# Mutating a nanobody against a hemerythrin-like protein

The target is the hemerythrin-like domain-containing protein of *Lignipirellula cremea*.

Target sequence: MFTSDDSHTWLRHLQIQHRSINDRLLRLENERIPSLEALVGRPPSLLLEDLQELRTELVQHFQQEEEGGCLEEALSRCPSLCEEVRRIEGEHPQLLQDLDQIMDSTQKQWDCEEASRVKEAFQNLAHRIRAHEAAESRILIQGFGTHADTA

Starting nanobody, numbered sequentially along the chain: QVKLEESGGGLVQAGGSLRLSCAASERILKYYPLAWFRQAPGAEREFVAVISISGTNTYYADSVKGRFTISRDNAKVTVYLQMNNLKREDTAVYFCAVVEGIPDNLPGDEAKYWGQGTQVTVSS

Folding the sequences together gives this model.
Amino acid sequence: MFTSDDSHTWLRHLQIQHRSINDRLLRLENERIPSLEALVGRPPSLLLEDLQELRTELVQHFQQEEEGGCLEEALSRCPSLCEEVRRIEGEHPQLLQDLDQIMDSTQKQWDCEEASRVKEAFQNLAHRIRAHEAAESRILIQGFGTHADTA
Amino acid sequence: QVKLEESGGGLVQAGGSLRLSCAASERILKYYPLAWFRQAPGAEREFVAVISISGTNTYYADSVKGRFTISRDNAKVTVYLQMNNLKREDTAVYFCAVVEGIPDNLPGDEAKYWGQGTQVTVSS
Repeated sequence: MFTSDDSHTWLRHLQIQHRSINDRLLRLENERIPSLEALVGRPPSLLLEDLQELRTELVQHFQQEEEGGCLEEALSRCPSLCEEVRRIEGEHPQLLQDLDQIMDSTQKQWDCEEASRVKEAFQNLAHRIRAHEAAESRILIQGFGTHADTA
Repeated sequence: QVKLEESGGGLVQAGGSLRLSCAASERILKYYPLAWFRQAPGAEREFVAVISISGTNTYYADSVKGRFTISRDNAKVTVYLQMNNLKREDTAVYFCAVVEGIPDNLPGDEAKYWGQGTQVTVSS
């Protein structure tokens, strides 16, 4: 059961998670991705470690979205969100699968082509994660409307 | 509380086949690759096979390549291990496990969650 206080707490927790995920994406984009071509002949172990941490953070975030009930409660308050909520929840495994493919690629023979491929794949993934989080925020704002806005 | 429930083990003659099942939850299948490991008496657990979230990527230990096939059925919320041309060396307790994202480097004790195991015994 959601109350005004519960929804305010949920939104605050989700915003903290979004900021943390974005901070991690920025570190990867600024510190790991630009230097990939410098790793001649060896898998980029530091990138892999950072991707593993990103994965853990994403799973925790996606689990809270689905198990914590905030998307379900938004849908309950605004049934017209049904399709968007379904789309957002469907994106969770797609994002994780794509991240797993990038992680698998970091464990293969490392050359300039693989580095370029991983850079492009990560840039696409990061864009899609940000778009996912923005859509999530729009759903919650629309579903919780006056409750969320009075915080 | 993650629950992984293996079934389908038993006694089979060498050259025979078995299909193991791992019943999981929708959440587990949605978020994690699943793997099979096995443990023979007196040995450490060893990796057997893993399947990605989408089912498009699979990896196998060298000792089972060509004989075992891992698959998933999201509608039944189940991951399978089809074991063909079984050998005495395949005798072990087989475990379903939840893993995170690194198929080629999965030591046995880095899985997040384990099932209880199902015994497979291959006789001559």

All structures and binding effects described here are computational predictions rather than measurements.

## 1. Y31G and E100R

The first step combines Y31G in CDR1 with E100R in CDR3. The starting nanobody cannot be placed reliably on the target, so neither original residue has assignable contacts. The variant is inferior by the score and is discarded. Its placement is also uncertain, leaving no structural explanation.

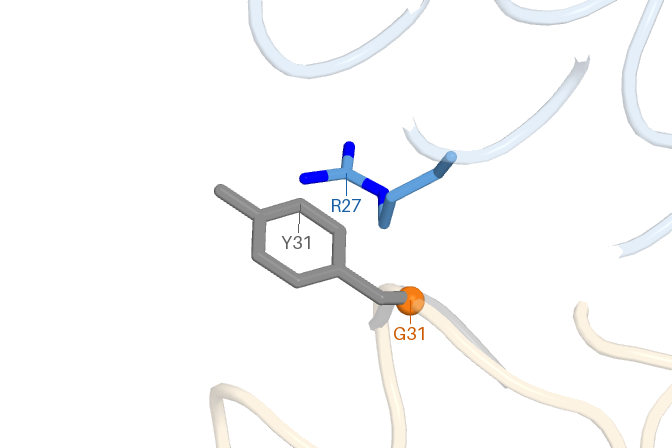
Y31G near target Arg27, with the old binder laid onto the new pose (old side chain gray, new residue orange, target residues blue). The close-ups each come from a single predicted structure, whose polar contacts are dashed; the text goes by what most predictions agree on, which may be fewer bonds.

## 2. S54T and D104S

The starting design, still without defined contacts, receives S54T in CDR2 and D104S in CDR3. The result is predicted to bind more tightly and becomes the working design. Binder Thr54 rests against target Pro93, Gln94 and Gln97, with backbone and side-chain hydrogen bonds to Gln97, while binder Ser104 hydrogen-bonds to target Asp104. The added methyl group may improve packing and the lost carboxylate may relieve repulsion, but their contributions cannot be separated.

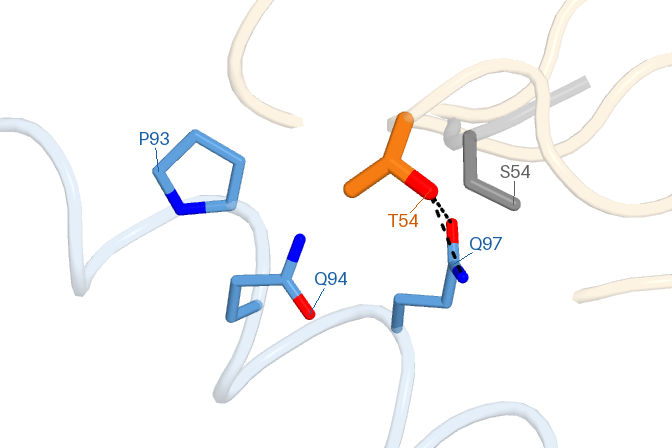
S54T beside target Pro93, Gln94 and Gln97.

## 3. K30R and E100A

K30R replaces a lysine that lies against target Glu66 and Pro93 and forms a salt bridge with Glu66; E100A replaces a glutamate that grazes target Met103. The pair is predicted to be advantageous and is kept. Binder Arg30 preserves the lysine's contacts and adds a hydrogen bond to the backbone of target Glu89. Binder Ala100 brushes target Arg55, Asp100 and Met103, and binder Tyr31 gains packing against Glu66. Arginine's reach could be responsible, as could removing an acid near target Asp100.

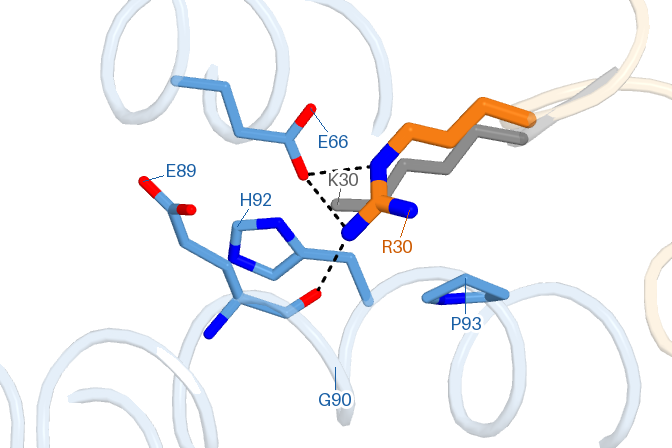
K30R with target Glu66, Glu89, Gly90, His92 and Pro93.

## 4. Y31N and S104D

This step makes Y31N and S104D. Binder Tyr31 sits among target Val59, Phe62, Gln63, Glu66 and Leu96, with a hydrogen bond to Glu66 and a backbone hydrogen bond to target Arg55. Binder Ser104 now only skims target Asp104. The variant is far inferior by the score and is rejected. No reliable binding mode remains, plausibly because asparagine cannot fill the ring's partly hydrophobic site, because aspartate faces another acid, or both.

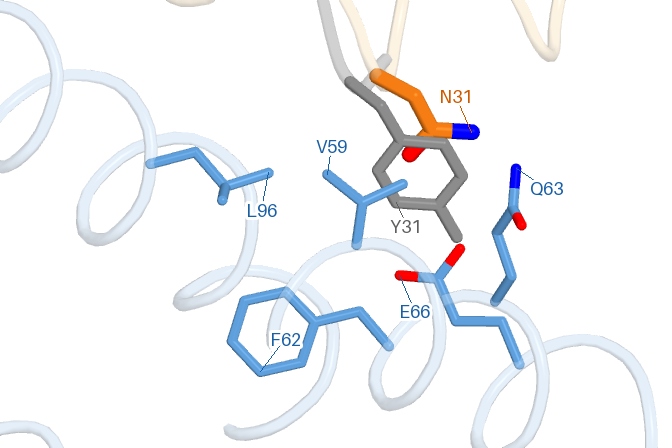
Y31N laid onto the earlier pose, with target Val59, Phe62, Gln63, Glu66 and Leu96.

## 5. R30K, Y31F, Y32G and S104T

R30K, Y31F and S104T are conservative changes to residues whose contacts are described above, while Y32G removes a ring lying against target Arg55. Together they are predicted to be severely damaging, and none is retained. The nanobody again lacks a dependable placement. Losing the side chain at binder position 32 is the most drastic change, although the cause is not isolated.

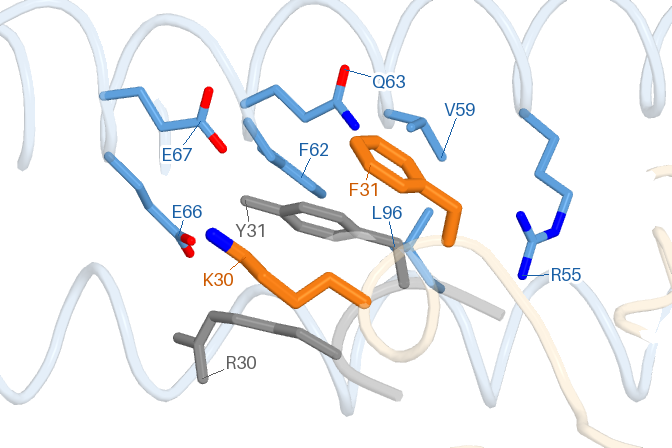
Y31F and R30K laid onto the earlier pose, with target Arg55, Val59, Phe62, Glu66 and Glu67.

## 6. I102L

I102L shifts the branch point of a CDR3 side chain that only just reaches target Asp100 and Asp104. The mutation is predicted to stabilize the complex and joins the working design. Leucine settles against target Asp100, Gln101 and Asp104, and binder Ser104 regains its backbone hydrogen bond to Asp104 and meets target Gln107. Since the two side chains are isomers, the benefit probably comes from shape.

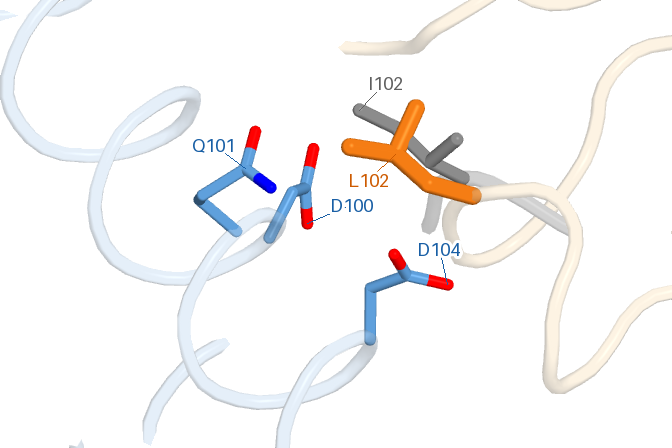
I102L beside target Asp100, Gln101 and Asp104.

## 7. I28S and G101Y

I28S in CDR1 and G101Y in CDR3 alter residues with no persistent target contact. The variant is predicted to bind much more weakly and is dropped. Binder Ser28 grazes target Gln63, and binder Tyr101 lies against target Asp100, Met103 and Gln107, hydrogen-bonding to the last. Binder Arg30 gains a salt bridge to target Glu67 but loses its Glu66 packing and Glu89 bond, while binder Arg27 leaves target Gln63. These mixed changes do not explain so large a decline.

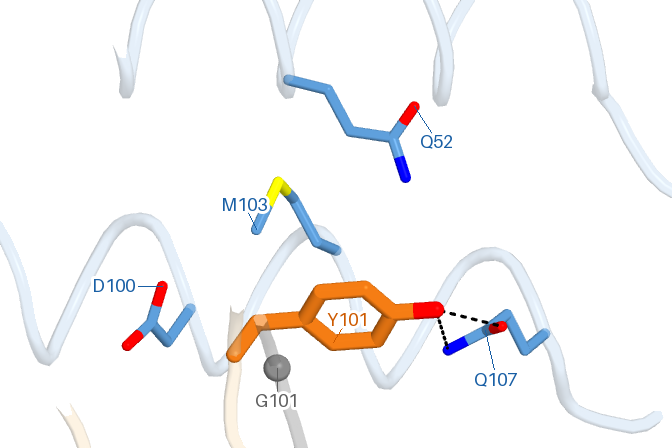
G101Y with target Gln52, Asp100, Met103 and Gln107.

## 8. Y32F, L102F and S104G

The mutations are Y32F, L102F and S104G. Beforehand, binder Tyr32 contacts target Arg55, while binder Leu102 and Ser104 line the target helix from Asp100 to Gln107. The combination is predicted to destabilize the complex, so the working design stands. Binder Phe32 keeps its contact, but Phe102 moves to target Met103 and Gln107, glycine loses the serine's hydrogen bonds to target Asp104, and binder Ile53 loses packing against target Gln97. Disturbed CDR3 anchoring is a plausible cause.

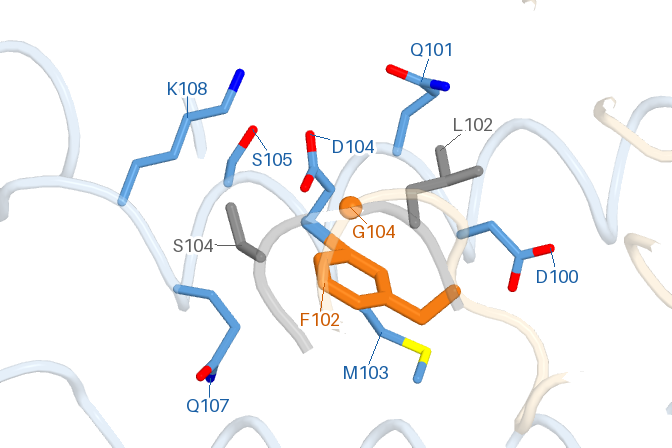
L102F and S104G with target Asp100, Gln101, Met103, Asp104 and Gln107.

## 9. I28S, Y31F and I53V

Here I28S accompanies Y31F and I53V. Binder Ile28 has no steady partner, Tyr31 occupies the site around target Phe62, and binder Ile53 contacts target Pro93, Leu96 and Gln97. Superior by the score, this variant becomes the working design.

Binder Phe31 keeps the ring's packing without the hydrogen bond to target Glu66, suggesting that the hydroxyl is dispensable. The valine contacts only target Pro93, the serine brushes target Gln63, and binder Tyr32 gains target Val59. Binder Arg27 and Arg30 rearrange as in step 7, so that shift alone accounts for neither outcome.

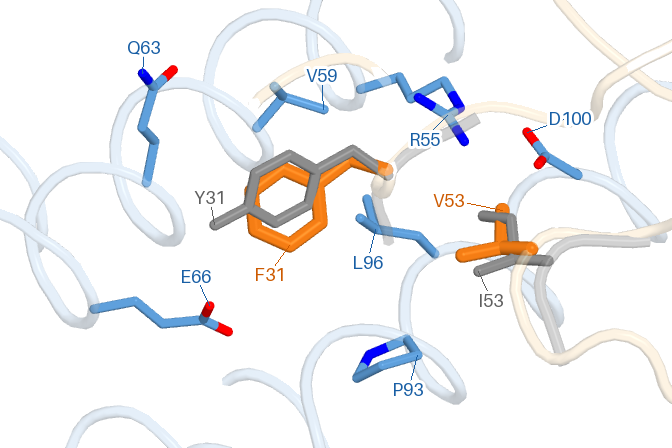
Y31F and I53V with target Val59, Gln63, Glu66, Pro93 and Leu96.

## 10. N57I, V99M, G101Y and D109L

This step introduces N57I, V99M, G101Y and D109L. Binder Asn57 lightly touches target Gln97 and Gln101, binder Gly101 skims target Asp100, and the other two have no lasting contacts. Tighter binding is predicted, and all four are carried forward. Binder Ile57 leans on target Gln97, and binder Tyr101 covers target Asp100, Met103 and Asp104; the methionine and leucine find no partners. Added packing may help, though no single mutation can be credited. Comparison with step 7 suggests that the effect of G101Y depends on the accompanying residues.

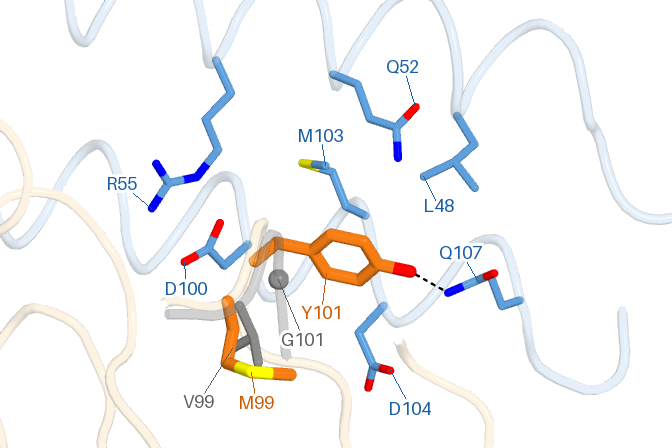
G101Y and V99M with target Arg55, Asp100, Met103, Asp104 and Gln107.

## 11. S52N

S52N enlarges a CDR2 serine that hydrogen-bonds to target Gln97. It is predicted to be damaging and is not kept. Asparagine still bonds to Gln97, but that residue loses its backbone hydrogen bond with binder Thr54 and its packing with binder Ile57. The larger side chain probably unsettles a closely fitted loop.

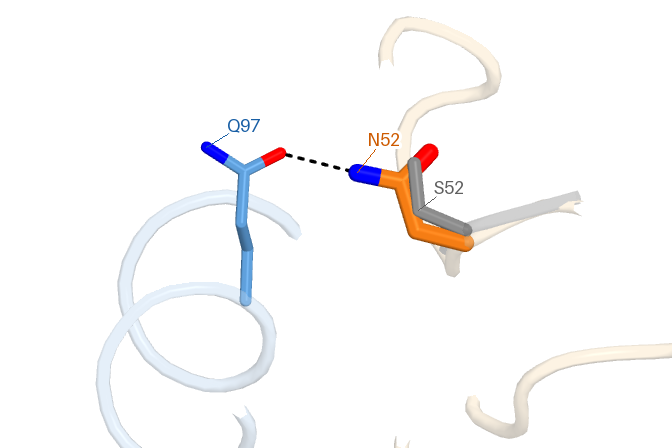
S52N beside target Gln97.

## 12. S52M

S52M exchanges the same serine, with its bond to target Gln97, for a long nonpolar residue. This variant is predicted to bind more weakly, so serine stays. Methionine lies against target Gln97 and Asp100, and binder Tyr101 gains target Gln107, but the hydrogen bond disappears. Both substitutions suggest that a small polar residue suits this position.

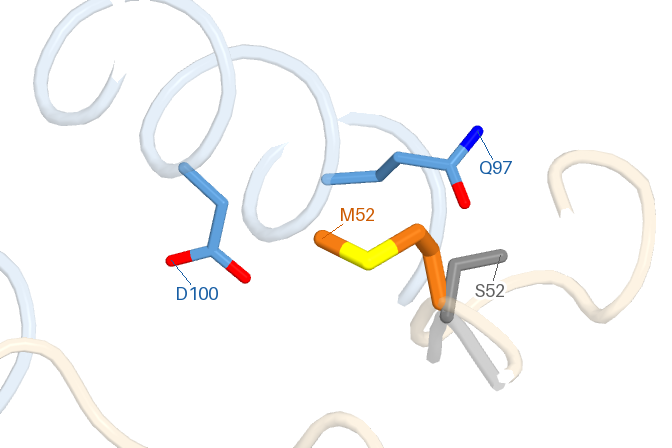
S52M beside target Gln97 and Asp100.

## 13. R30W, Y32D and A100D

R30W, Y32D and A100D are made together. Binder Arg30 forms salt bridges with target Glu66 and Glu67, binder Tyr32 rests on target Arg55 and Val59, and binder Ala100 has a backbone hydrogen bond to Arg55. The set is predicted to destabilize the complex greatly and is discarded. The nanobody adopts a different pose, in which the only contact from the new residues is a faint one between binder Asp32 and target Gln107. Losing both the charge pairing and the aromatic packing probably undermines the earlier arrangement.

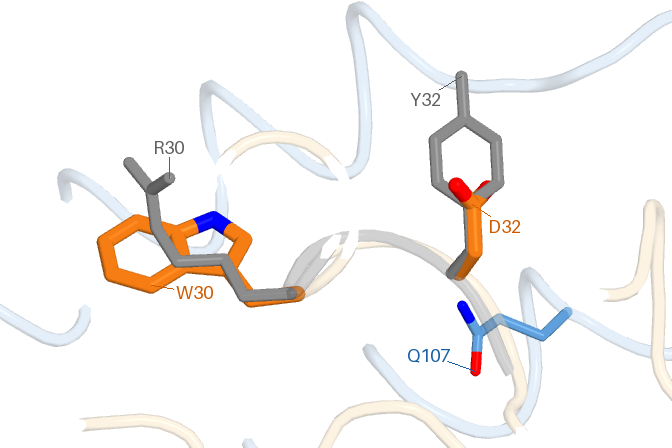
R30W and Y32D with target Gln107, the old binder laid onto the new pose.

## 14. L34M

L34M changes a CDR1 residue with no regular target contact. It is predicted to be tolerated, with no clear gain, and the working design keeps leucine. Methionine also stays off the target, consistent with a neutral hydrophobic exchange.

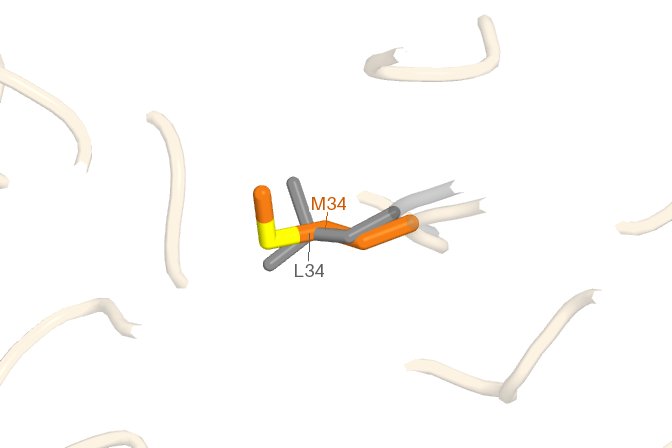
L34M, with no target residue near enough to draw.

## 15. L106S

L106S places a small polar residue at a CDR3 position that does not engage the target. The variant is about equal by the score and is not adopted. Serine finds no partner either, suggesting that this side chain matters little to the interface.

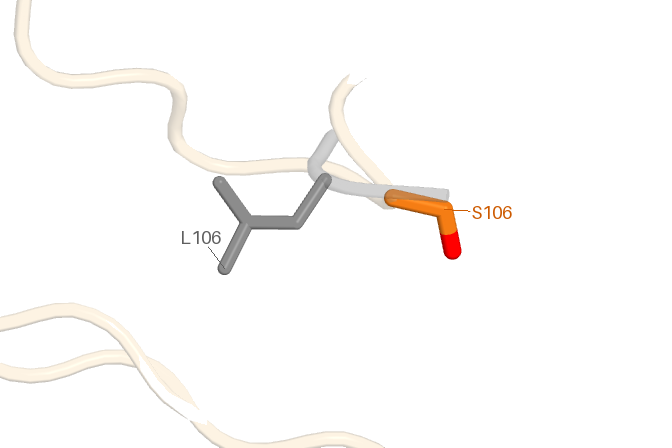
L106S, with no target residue within drawing range.

## 16. V53E

V53E introduces a charge where binder Val53 meets target Pro93. Much weaker binding is predicted, and valine is retained. The glutamate contacts target Pro93, Leu96 and Gln97 and forms a salt bridge with target Arg55, but also approaches target Asp100. Repulsion and the cost of burying a carboxylate probably outweigh the new ion pair.

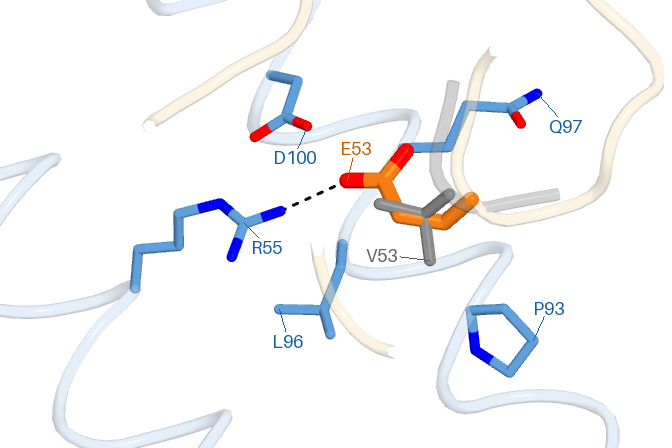
V53E with target Arg55, Pro93, Leu96, Gln97 and Asp100.

## 17. P107E and G108N

P107E and G108N replace two CDR3 residues that lack stable target contacts. The predicted effect is neutral, leaving the working design unchanged. Neither new residue engages the target, which may explain the indifference, although binder Ile57 gains packing against target Gln101.

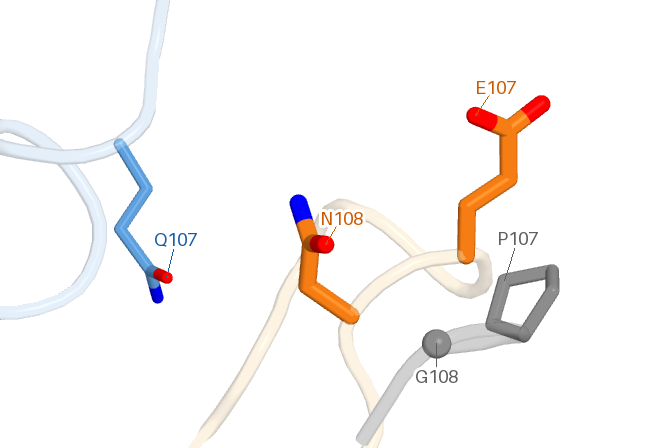
G108N and P107E with target Gln107.

## 18. N105R

N105R puts a positive charge where binder Asn105 grazes target Asp104. The mutation is predicted to be tolerated without benefit and is left out. Arginine makes the same marginal contact and no salt bridge, so its charge apparently goes unused.

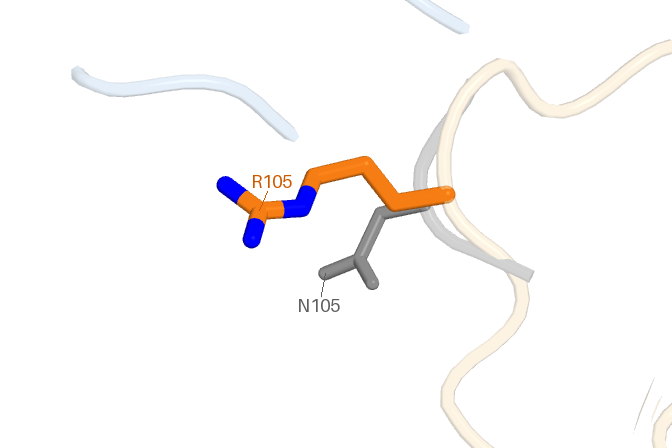
N105R, with no target residue close enough to show.

## The final design and what the target favors

The best design is the one from step 10, far superior to the start by the score and with a confidently predicted interface. It carries I28S, K30R, Y31F, I53V, S54T, N57I, V99M, E100A, G101Y, I102L, D104S and D109L.

Final sequence: QVKLEESGGGLVQAGGSLRLSCAASERSLRFYPLAWFRQAPGAEREFVAVISVTGTITYYADSVKGRFTISRDNAKVTVYLQMNNLKREDTAVYFCAVMAYLPSNLPGLEAKYWGQGTQVTVSS

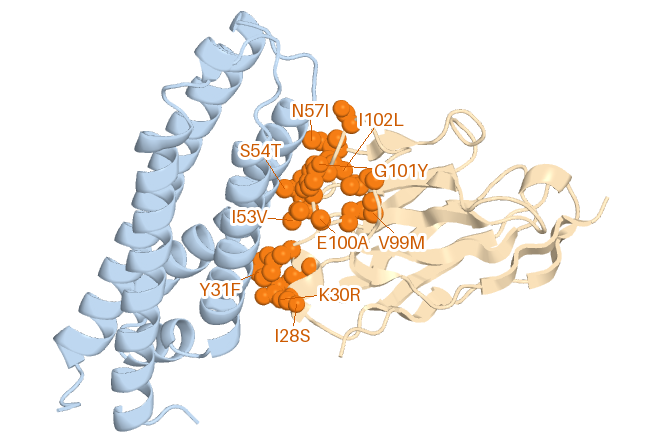
The final complex, with the target pale blue, the binder pale orange and side chains that differ from the start as orange spheres.

In CDR1, the predictions favor arginines at 27 and 30 facing the acidic patch of target Glu66 and Glu67. They also favor aromatic rings at 31, against target Val59, Phe62 and Leu96, and at 32, against target Arg55.

In CDR2, they favor small hydroxyl-bearing residues, Ser52, Thr54 and Thr56, hydrogen-bonded to target Gln97, with nonpolar side chains at binder positions 53 and 57. In CDR3, the favored arrangement has alanine at 100, tyrosine at 101 and leucine at 102 around target Asp100, with serine at 104 bonded to target Asp104. Among the retained mutations, only I102L is tested alone; the others are supported as combinations.

The predictions argue against enlarging binder residue 52 or placing an acid at 53. Less directly, they disfavor acids at binder positions 100 and 104, and removal of the CDR1 rings or the charge at 30. The substitutions tried at binder positions 34 and 105 to 108 make little predicted difference.